The target is an HPr domain-containing protein from Planctomycetota, possibly one domain of a longer chain.

Target sequence: MEQRQLDMSQETLSRKVVVGMRQGLHARPADLLAREARKWQSRIELIAESQRVNGKSILEVLTLAAEAGTRLVIEATGPDAQEALEAIGHLFERNFNEYENDNKQVF

Starting binder, a nanobody, numbered sequentially along the chain: EVQLVESGGGLVQPGGSLRLSCAASGRTSPPIVMGWFRQAPGQEREFVALINSSGSYTDYSDSAKGRFTISRDNAKNTVYLQMNSLKPEDTGVYFCAALLRSGRSQEYWGQGTQVTVSS

Modelled complex:
């Protein structure tokens, strides 16, 4: 008789988010997301349809090509998964502060 | 598999310029995106600039905007980073990185080229 413990030993939690920035999940928000994700021990992945990428890698995040309005699922697996999802979700809720920075032009 | 070779680093005074090159060779799968990262001693590697395969999309870190320009030469499979108005805080090893689509995305990194900005 054998027990399959590994499949049930770590929780994977998830949260739905939306890309609200007009430029999409471009390099600045992708970098901020990856930096936030790297603060946590949990594995962080972003999923769009069938594409799954490492949320701690700015290059992989950018391959999602997530435009404004794109719905994503964030998955976190590990001892701090709930806290990680809350922190990363907060970035999306604030649109990575891009609306607050929208007056950078002039030129 | 892809090999990335950086060149063009060196010692330069503040206010000076350098142009880094990253030549990609090996298998023919084109990178989805290529970019530059840098690392000062004792610091985490940080993003500097990226460019997609066609060159139609580029982006920069806040510290690079306005001073650095990433570009590519499709005929040579080479990506460049023109660095102007260099500051001591730009000192570090500059790494080229590429992401290839090959069933699943794979990251490749060069060995780095040293940039030192000092009087």
């Amino acid at each position: 008789m054998e027990q399959r413990q590994l499949d049930m030993s770590q929780e994977t939690l998830s949260r739905k988010v939306v890309v609200g920035m007009r430029q999409g999940l471009h390099a600045r928000p992708a970098d901020l997301l990856a930096r936030e994700a790297r603060k946590w021990q949990s594995r962080i992945e972003l999923i769009a349809e069938s594409q799954r990428v490492n949320g701690k890698s700015i290059l992989e995040v950018l391959t999602l090509a997530a435009e404004a309005g794109t719905r994503l699922v964030i998955e976190a697996t590990g001892p701090d998964a709930q806290e990680a999802l809350e922190a990363i979700g907060h970035l999306f809720e604030r649109n990575f502060n891009e609306y607050e920075n929208d007056n950078k032009q002039v030129f | 598999e892809v090999q990335l070779v950086e060149s063009g680093g060196g010692l330069v005074q503040p206010g000076g310029s350098l142009r880094l090159s990253c030549a990609a060779s090996g298998r023919t799968s084109p990178p989805i995106v290529m970019g530059w990262f840098r690392q000062a001693p004792g610091q985490e590697r940080e993003f500097v600039a990226l460019i997609n395969s066609s060159g139609s999309y580029t982006d920069y870190s806040d510290s690079a905007k306005g001073r650095f320009t990433i570009s590519r030469d499709n005929a040579k499979n080479t990506v460049y980073l023109q660095m102007n108005s260099l500051k001591p805080e730009d000192t570090g090893v500059y790494f080229c990185a590429a992401l290839l689509r090959s069933g699943r995305s794979q990251e490749y990194w060069g060995q780095g080229t040293q940039v030192t900005v000092s009087s």

The structures and the binding outcomes described here were all computed from predicted interfaces; none has been measured.

The binder bearing E107V was predicted to engage the target far less tightly than the incumbent, which at this point was the starting design. Position 107 is in CDR3. The original Glu107 hydrogen-bonded to the target's Ser57 and packed against its Leu59, while sitting close to the like-charged Glu60. Val107 had no reliably modelled position, so its contacts cannot be read. Valine cannot hydrogen-bond through its side chain, and losing the link to Ser57 probably contributed. The incumbent was kept.

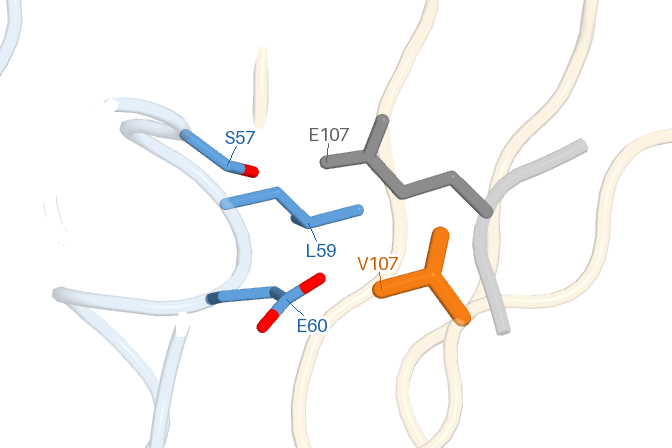
Close-up of E107V, with the old side chain gray, the new one orange, and the target's Ser57, Leu59 and Glu60 blue. The close-ups each come from a single predicted structure, whose polar contacts are dashed; the text counts only contacts that most of the models share.

Y57T, in CDR2, was predicted to be unfavorable for binding, a plain loss against the incumbent. The Tyr57 side chain had hydrogen-bonded to the backbone of the target's Ala27. Thr57 kept no lasting contact with the target. Threonine also has a hydroxyl, but its side chain is much shorter, which may be why the contact disappeared. The starting design remained the incumbent.

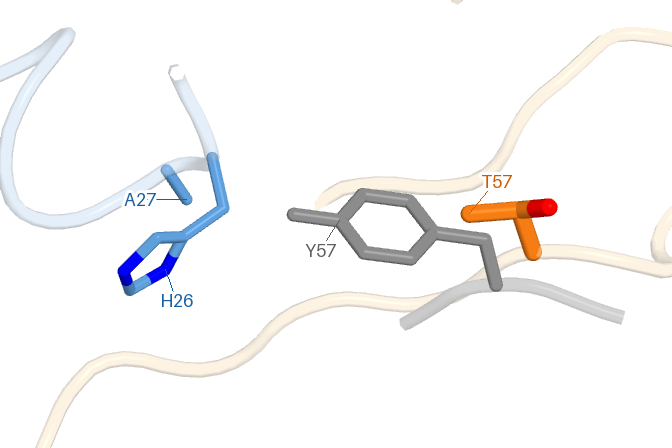
Close-up of Y57T, with the target's His26 and Ala27.

Scoring D59G suggested better binding to the target, and this mutant became the new incumbent. Asp59, also in CDR2, had hydrogen-bonded to the target's His26 and to the backbone of Ala27, and had packed against Ala27. Gly59 made only marginal contact with Ala27. Elsewhere, the binder's Leu50 gained packing on the target's Ile58, and its Tyr57 gained packing on Leu62. The gain despite two lost hydrogen bonds suggests that the added apolar packing was worth more than the polar contacts it replaced.

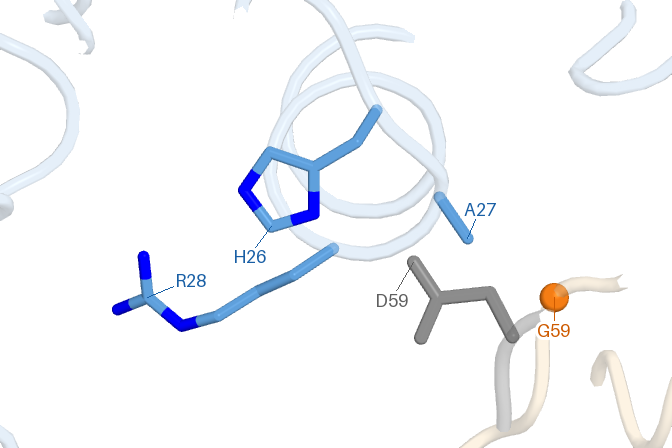
Close-up of D59G, with the target's His26, Ala27 and Arg28.

Owing to S105N/E107Q, two changes in CDR3, the complex was predicted to hold about as well as before. Ser105 had only grazed the target's Glu60, and Asn105 did the same. Gln107 kept the hydrogen bond to the target's Ser57 but lost the packing on Leu59, and it no longer placed a negative charge near Glu60. The retained hydrogen bond may explain why this mutant held up, although the two changes were not tested apart. The D59G design stayed the incumbent.

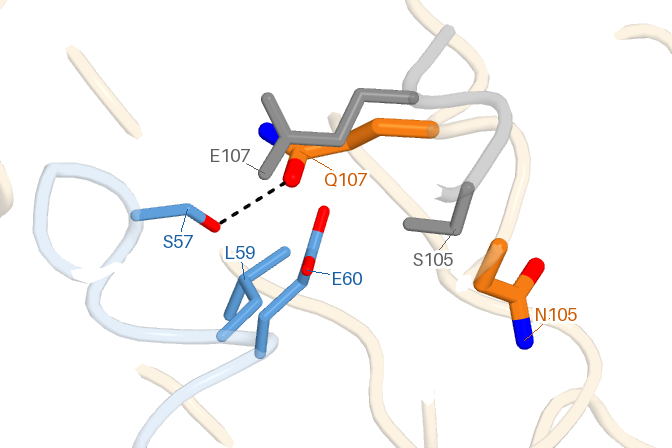
Close-up of S105N/E107Q, with the target's Ser57, Leu59 and Glu60.

The interaction between the target and the V33Y/L99K variant was predicted to be essentially unaffected. In CDR1, Val33 had packed on the target's Leu59, whereas Tyr33 packed on Leu62 and Thr63. In CDR3, Leu99 had packed on Leu59 and Glu60; Lys99 kept both and added Thr63. Around them, the binder's Ile32 gained Thr63, Tyr57 gained packing on Ala27 and Arg104 gained Val53, while Phe47 lost Ala27 and Tyr57 lost Leu62. Gains and losses seem to have roughly cancelled, and the effect of each change alone is unknown. The incumbent did not change.

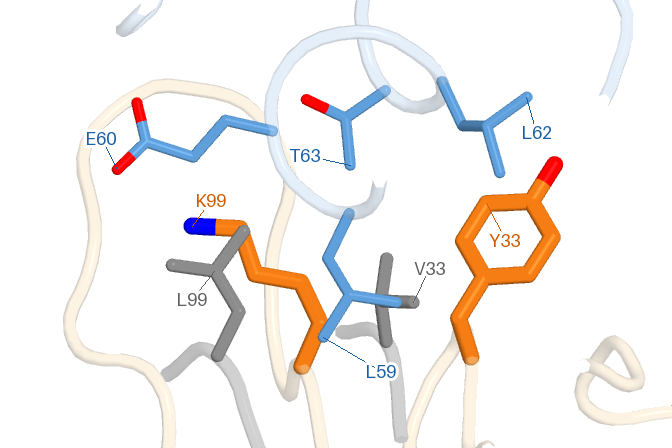
Close-up of V33Y/L99K, with the target's Leu59, Glu60, Leu62 and Thr63.

Introduced into the binder, Y57F gave a predicted affinity that was severely compromised. In the incumbent, the Tyr57 side chain hydrogen-bonded to the backbone of the target's Ala27 and packed on Leu62. Phe57 held neither contact, and the binder's modelled placement on the target moved. Phenylalanine is tyrosine without the hydroxyl, so the missing hydrogen bond is the likeliest cause. The incumbent stood.

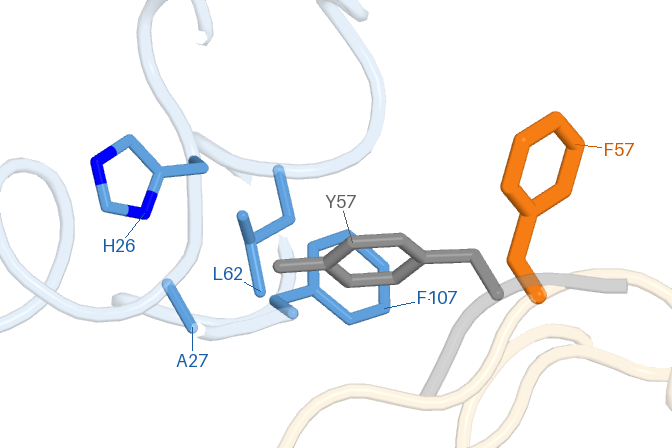
Close-up of Y57F, with the target's His26, Ala27, Leu62 and Phe107.

The binder bearing L99F was predicted to engage the target far less tightly than the incumbent does. Leu99 had packed on the target's Leu59 and Glu60; Phe99 kept only Glu60, and the whole placement shifted. Val33 gained Thr63, but Phe47 lost Asp31, Leu50 lost Ile58, and Tyr57 lost its hydrogen bond to the Ala27 backbone. The bulkier, rigid ring probably did not fit where leucine had, disturbing contacts well beyond its own position. The mutant was dropped.

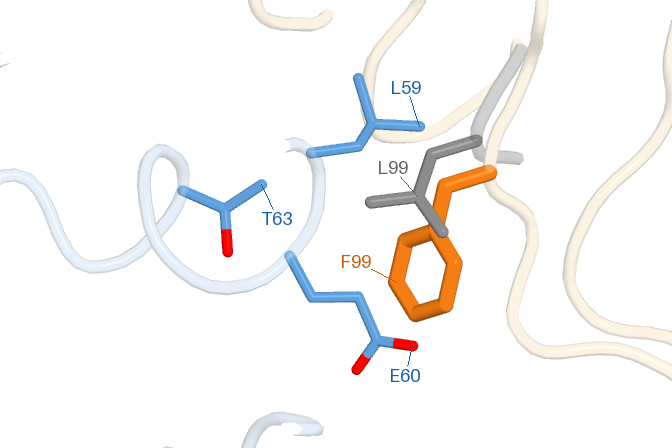
Close-up of L99F, with the target's Leu59, Glu60 and Thr63.

L99H, at the same CDR3 position, was predicted to be strongly unfavorable for binding. It replaced the leucine that packed on the target's Leu59 and Glu60, and His99 could not be placed with confidence, so the contacts do not explain the result. One possibility is that histidine is more polar than leucine and lacks the long hydrocarbon chain with which Lys99 had still covered Leu59. The incumbent was retained.

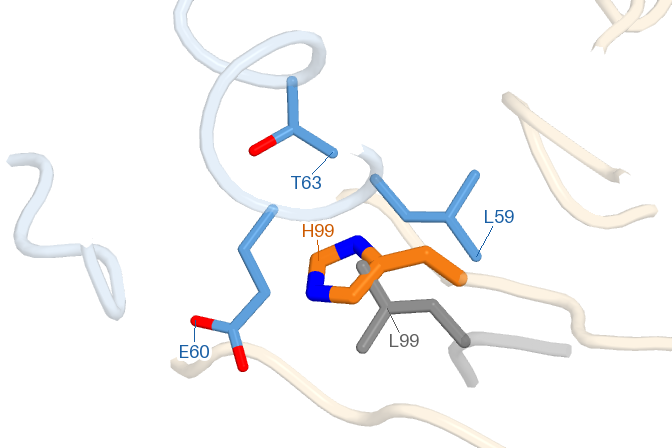
Close-up of L99H, with the target's Leu59, Glu60 and Thr63.

Scoring Y57W suggested far poorer binding to the target. Trp57 kept the packing on the target's Leu62 but lost the hydrogen bond that the Tyr57 side chain had made to the Ala27 backbone. With the rest of the binder unchanged, a larger aromatic surface apparently did not make up for that lost bond. The D59G design was still the incumbent.

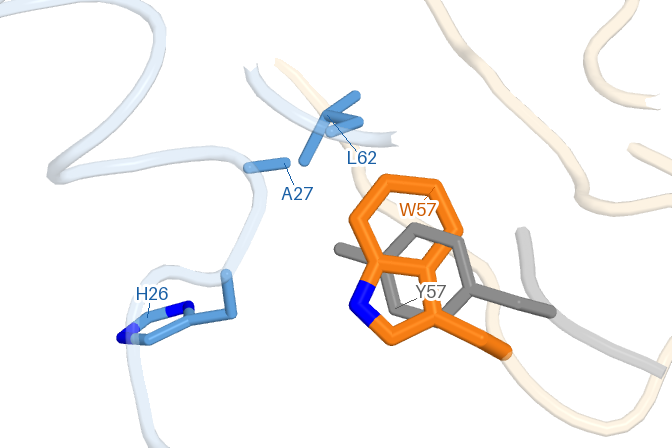
Close-up of Y57W, with the target's His26, Ala27 and Leu62.

Owing to S105E, the complex was predicted to weaken, by a plain margin. Ser105 had only brushed the target's Glu60, and Glu105 touched it just as lightly. The contacts therefore hardly differ, but the charge does: a second acidic residue near Glu60, in addition to the binder's Glu107, would be expected to add repulsion. The change was not carried forward.

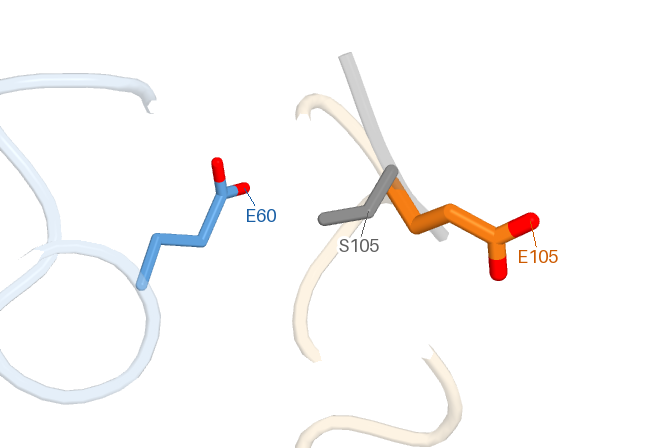
Close-up of S105E, with the target's Glu60.

The interaction between the target and the S105L variant was predicted to benefit, and this mutant became the incumbent, now carrying D59G and S105L. Where Ser105 had barely reached the target's Glu60, Leu105 packed against it. Tyr57 lost its packing on Leu62 in the same model. Leucine is larger and uncharged, so it could cover the hydrocarbon part of Glu60 without adding repulsion, which probably outweighed the loss at Leu62.

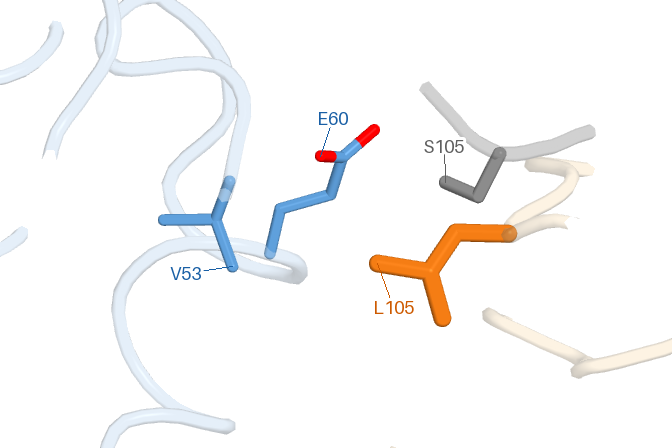
Close-up of S105L, with the target's Val53 and Glu60.

Introduced into the binder, G59L/L105H gave a predicted affinity that was severely compromised. Gly59 had lightly touched the target's Ala27, and Leu105 had packed on Glu60. Neither Leu59 nor His105 had a dependable modelled position, so the contacts do not explain the loss, and it cannot be assigned to either change. The incumbent was unchanged.

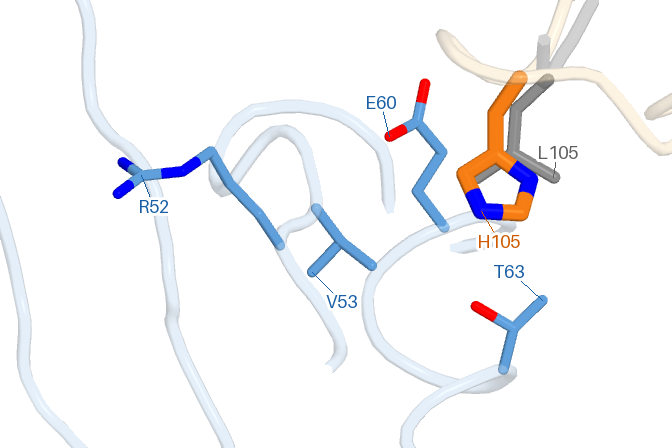
Close-up of L105H, with the target's Arg52, Val53, Glu60 and Thr63.

The binder bearing A97I was predicted to engage the target far less tightly than the incumbent does. Ala97, at the start of CDR3, had only skimmed the target's Leu59. Ile97 packed on it properly, but the framework residue Phe37 lost its own packing on Leu59. The larger side chain may have crowded out an established contact, though that one exchange seems small for so large a drop. The incumbent was kept.

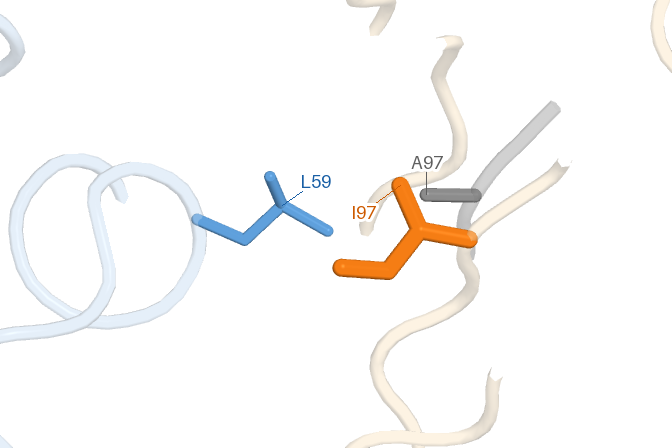
Close-up of A97I, with the target's Leu59.

L50F/Y57W, a pair of changes in CDR2, was predicted to be favorable for binding, and the mutant became the new incumbent. Leu50 had packed on the target's Ile58 and Leu62; Phe50 packed on Ala27 and Leu62. Tyr57 had packed on His26 and hydrogen-bonded to the Ala27 backbone; Trp57 packed on Leu62 and Ala65 instead. Glu107 lost its packing on Leu59. The two aromatic residues now shared Leu62, and this broader apolar contact may have repaid the lost hydrogen bond. Y57W had failed earlier without L50F, but that was before S105L was present, so this result alone does not show which difference mattered.

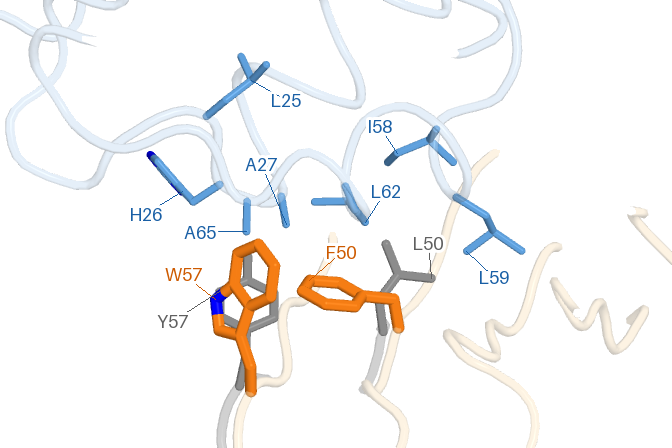
Close-up of L50F/Y57W, with the target's Leu25, His26, Ala27, Ile58, Leu59, Leu62 and Ala65.

Scoring F50I suggested far poorer binding to the target. Phe50 had packed on the target's Ala27 and Leu62. Ile50 lost Ala27 but packed on Ile58, Leu59 and Leu62, and Glu107 regained Leu59, yet Trp57 lost Ala65. Since the number of contacts did not fall, their kind seems to matter more: isoleucine is apolar but lacks the flat aromatic ring that may support Trp57. The incumbent was retained.

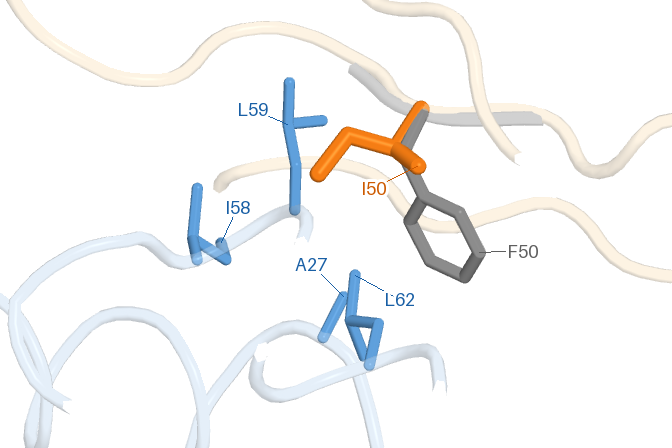
Close-up of F50I, with the target's Ala27, Ile58, Leu59 and Leu62.

Owing to F50L, the complex was predicted to weaken greatly. Leu50 packed on the target's Ile58 but lost Ala27 and Leu62. Glu107 again regained Leu59, and Trp57 again lost Ala65. This mutant paired Trp57 with Leu50, as the earlier Y57W mutant had, but with Leu105 present. It fared badly too, which suggests that Trp57 depends on Phe50. The incumbent was not replaced.

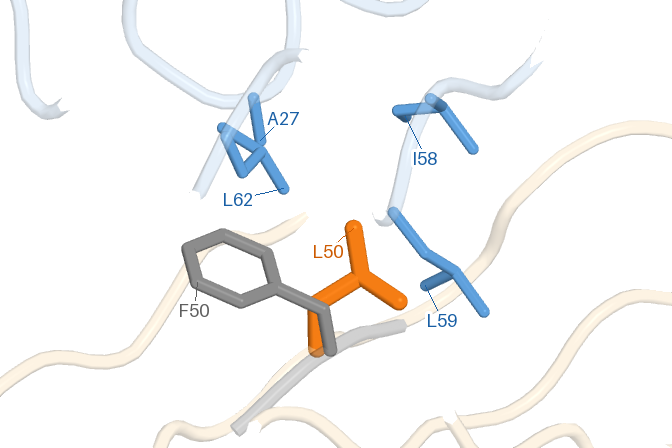
Close-up of F50L, with the target's Ala27, Ile58, Leu59 and Leu62.

The best design overall was therefore the L50F/Y57W mutant, which carries L50F, Y57W, D59G and S105L and is predicted to bind far better than the starting design.

Final binder: EVQLVESGGGLVQPGGSLRLSCAASGRTSPPIVMGWFRQAPGQEREFVAFINSSGSWTGYSDSAKGRFTISRDNAKNTVYLQMNSLKPEDTGVYFCAALLRSGRLQEYWGQGTQVTVSS

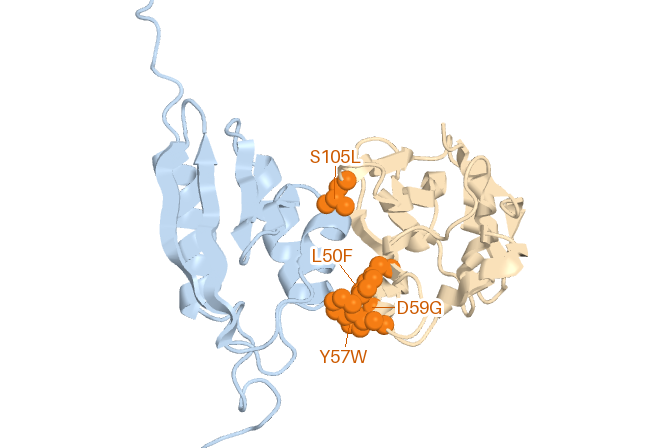
The whole final complex, with the target pale blue, the binder pale orange, and the side chains that differ from the start shown as orange spheres.

For this target, the predictions favor a binder that covers an apolar patch formed by Ala27, Ile58, Leu59, Leu62 and Ala65, and that respects the acidic Glu60 at its edge. In the final model, the binder's Val33, Phe37, Phe47 and Leu99 cover much of that patch. Position 99 favors leucine: phenylalanine and histidine did badly, and lysine was tolerated only alongside V33Y. Position 97 favors a small residue, since isoleucine there was costly.

Positions 50 and 57 are best treated as a pair. Phenylalanine with tryptophan was favored, while leucine or isoleucine beside Trp57 was not. With Leu50, Tyr57 was the best choice, and its hydrogen bond to the Ala27 backbone appeared important. Position 59 favors glycine over aspartate; leucine there was tried only together with L105H, so its own effect is unknown.

Near Glu60, position 105 favors leucine, and a further negative charge is best avoided. Position 107 needs a side chain that can hydrogen-bond to the target's Ser57. Glutamate does this, and glutamine seemed to serve as well, though it was tested only with S105N; valine did not.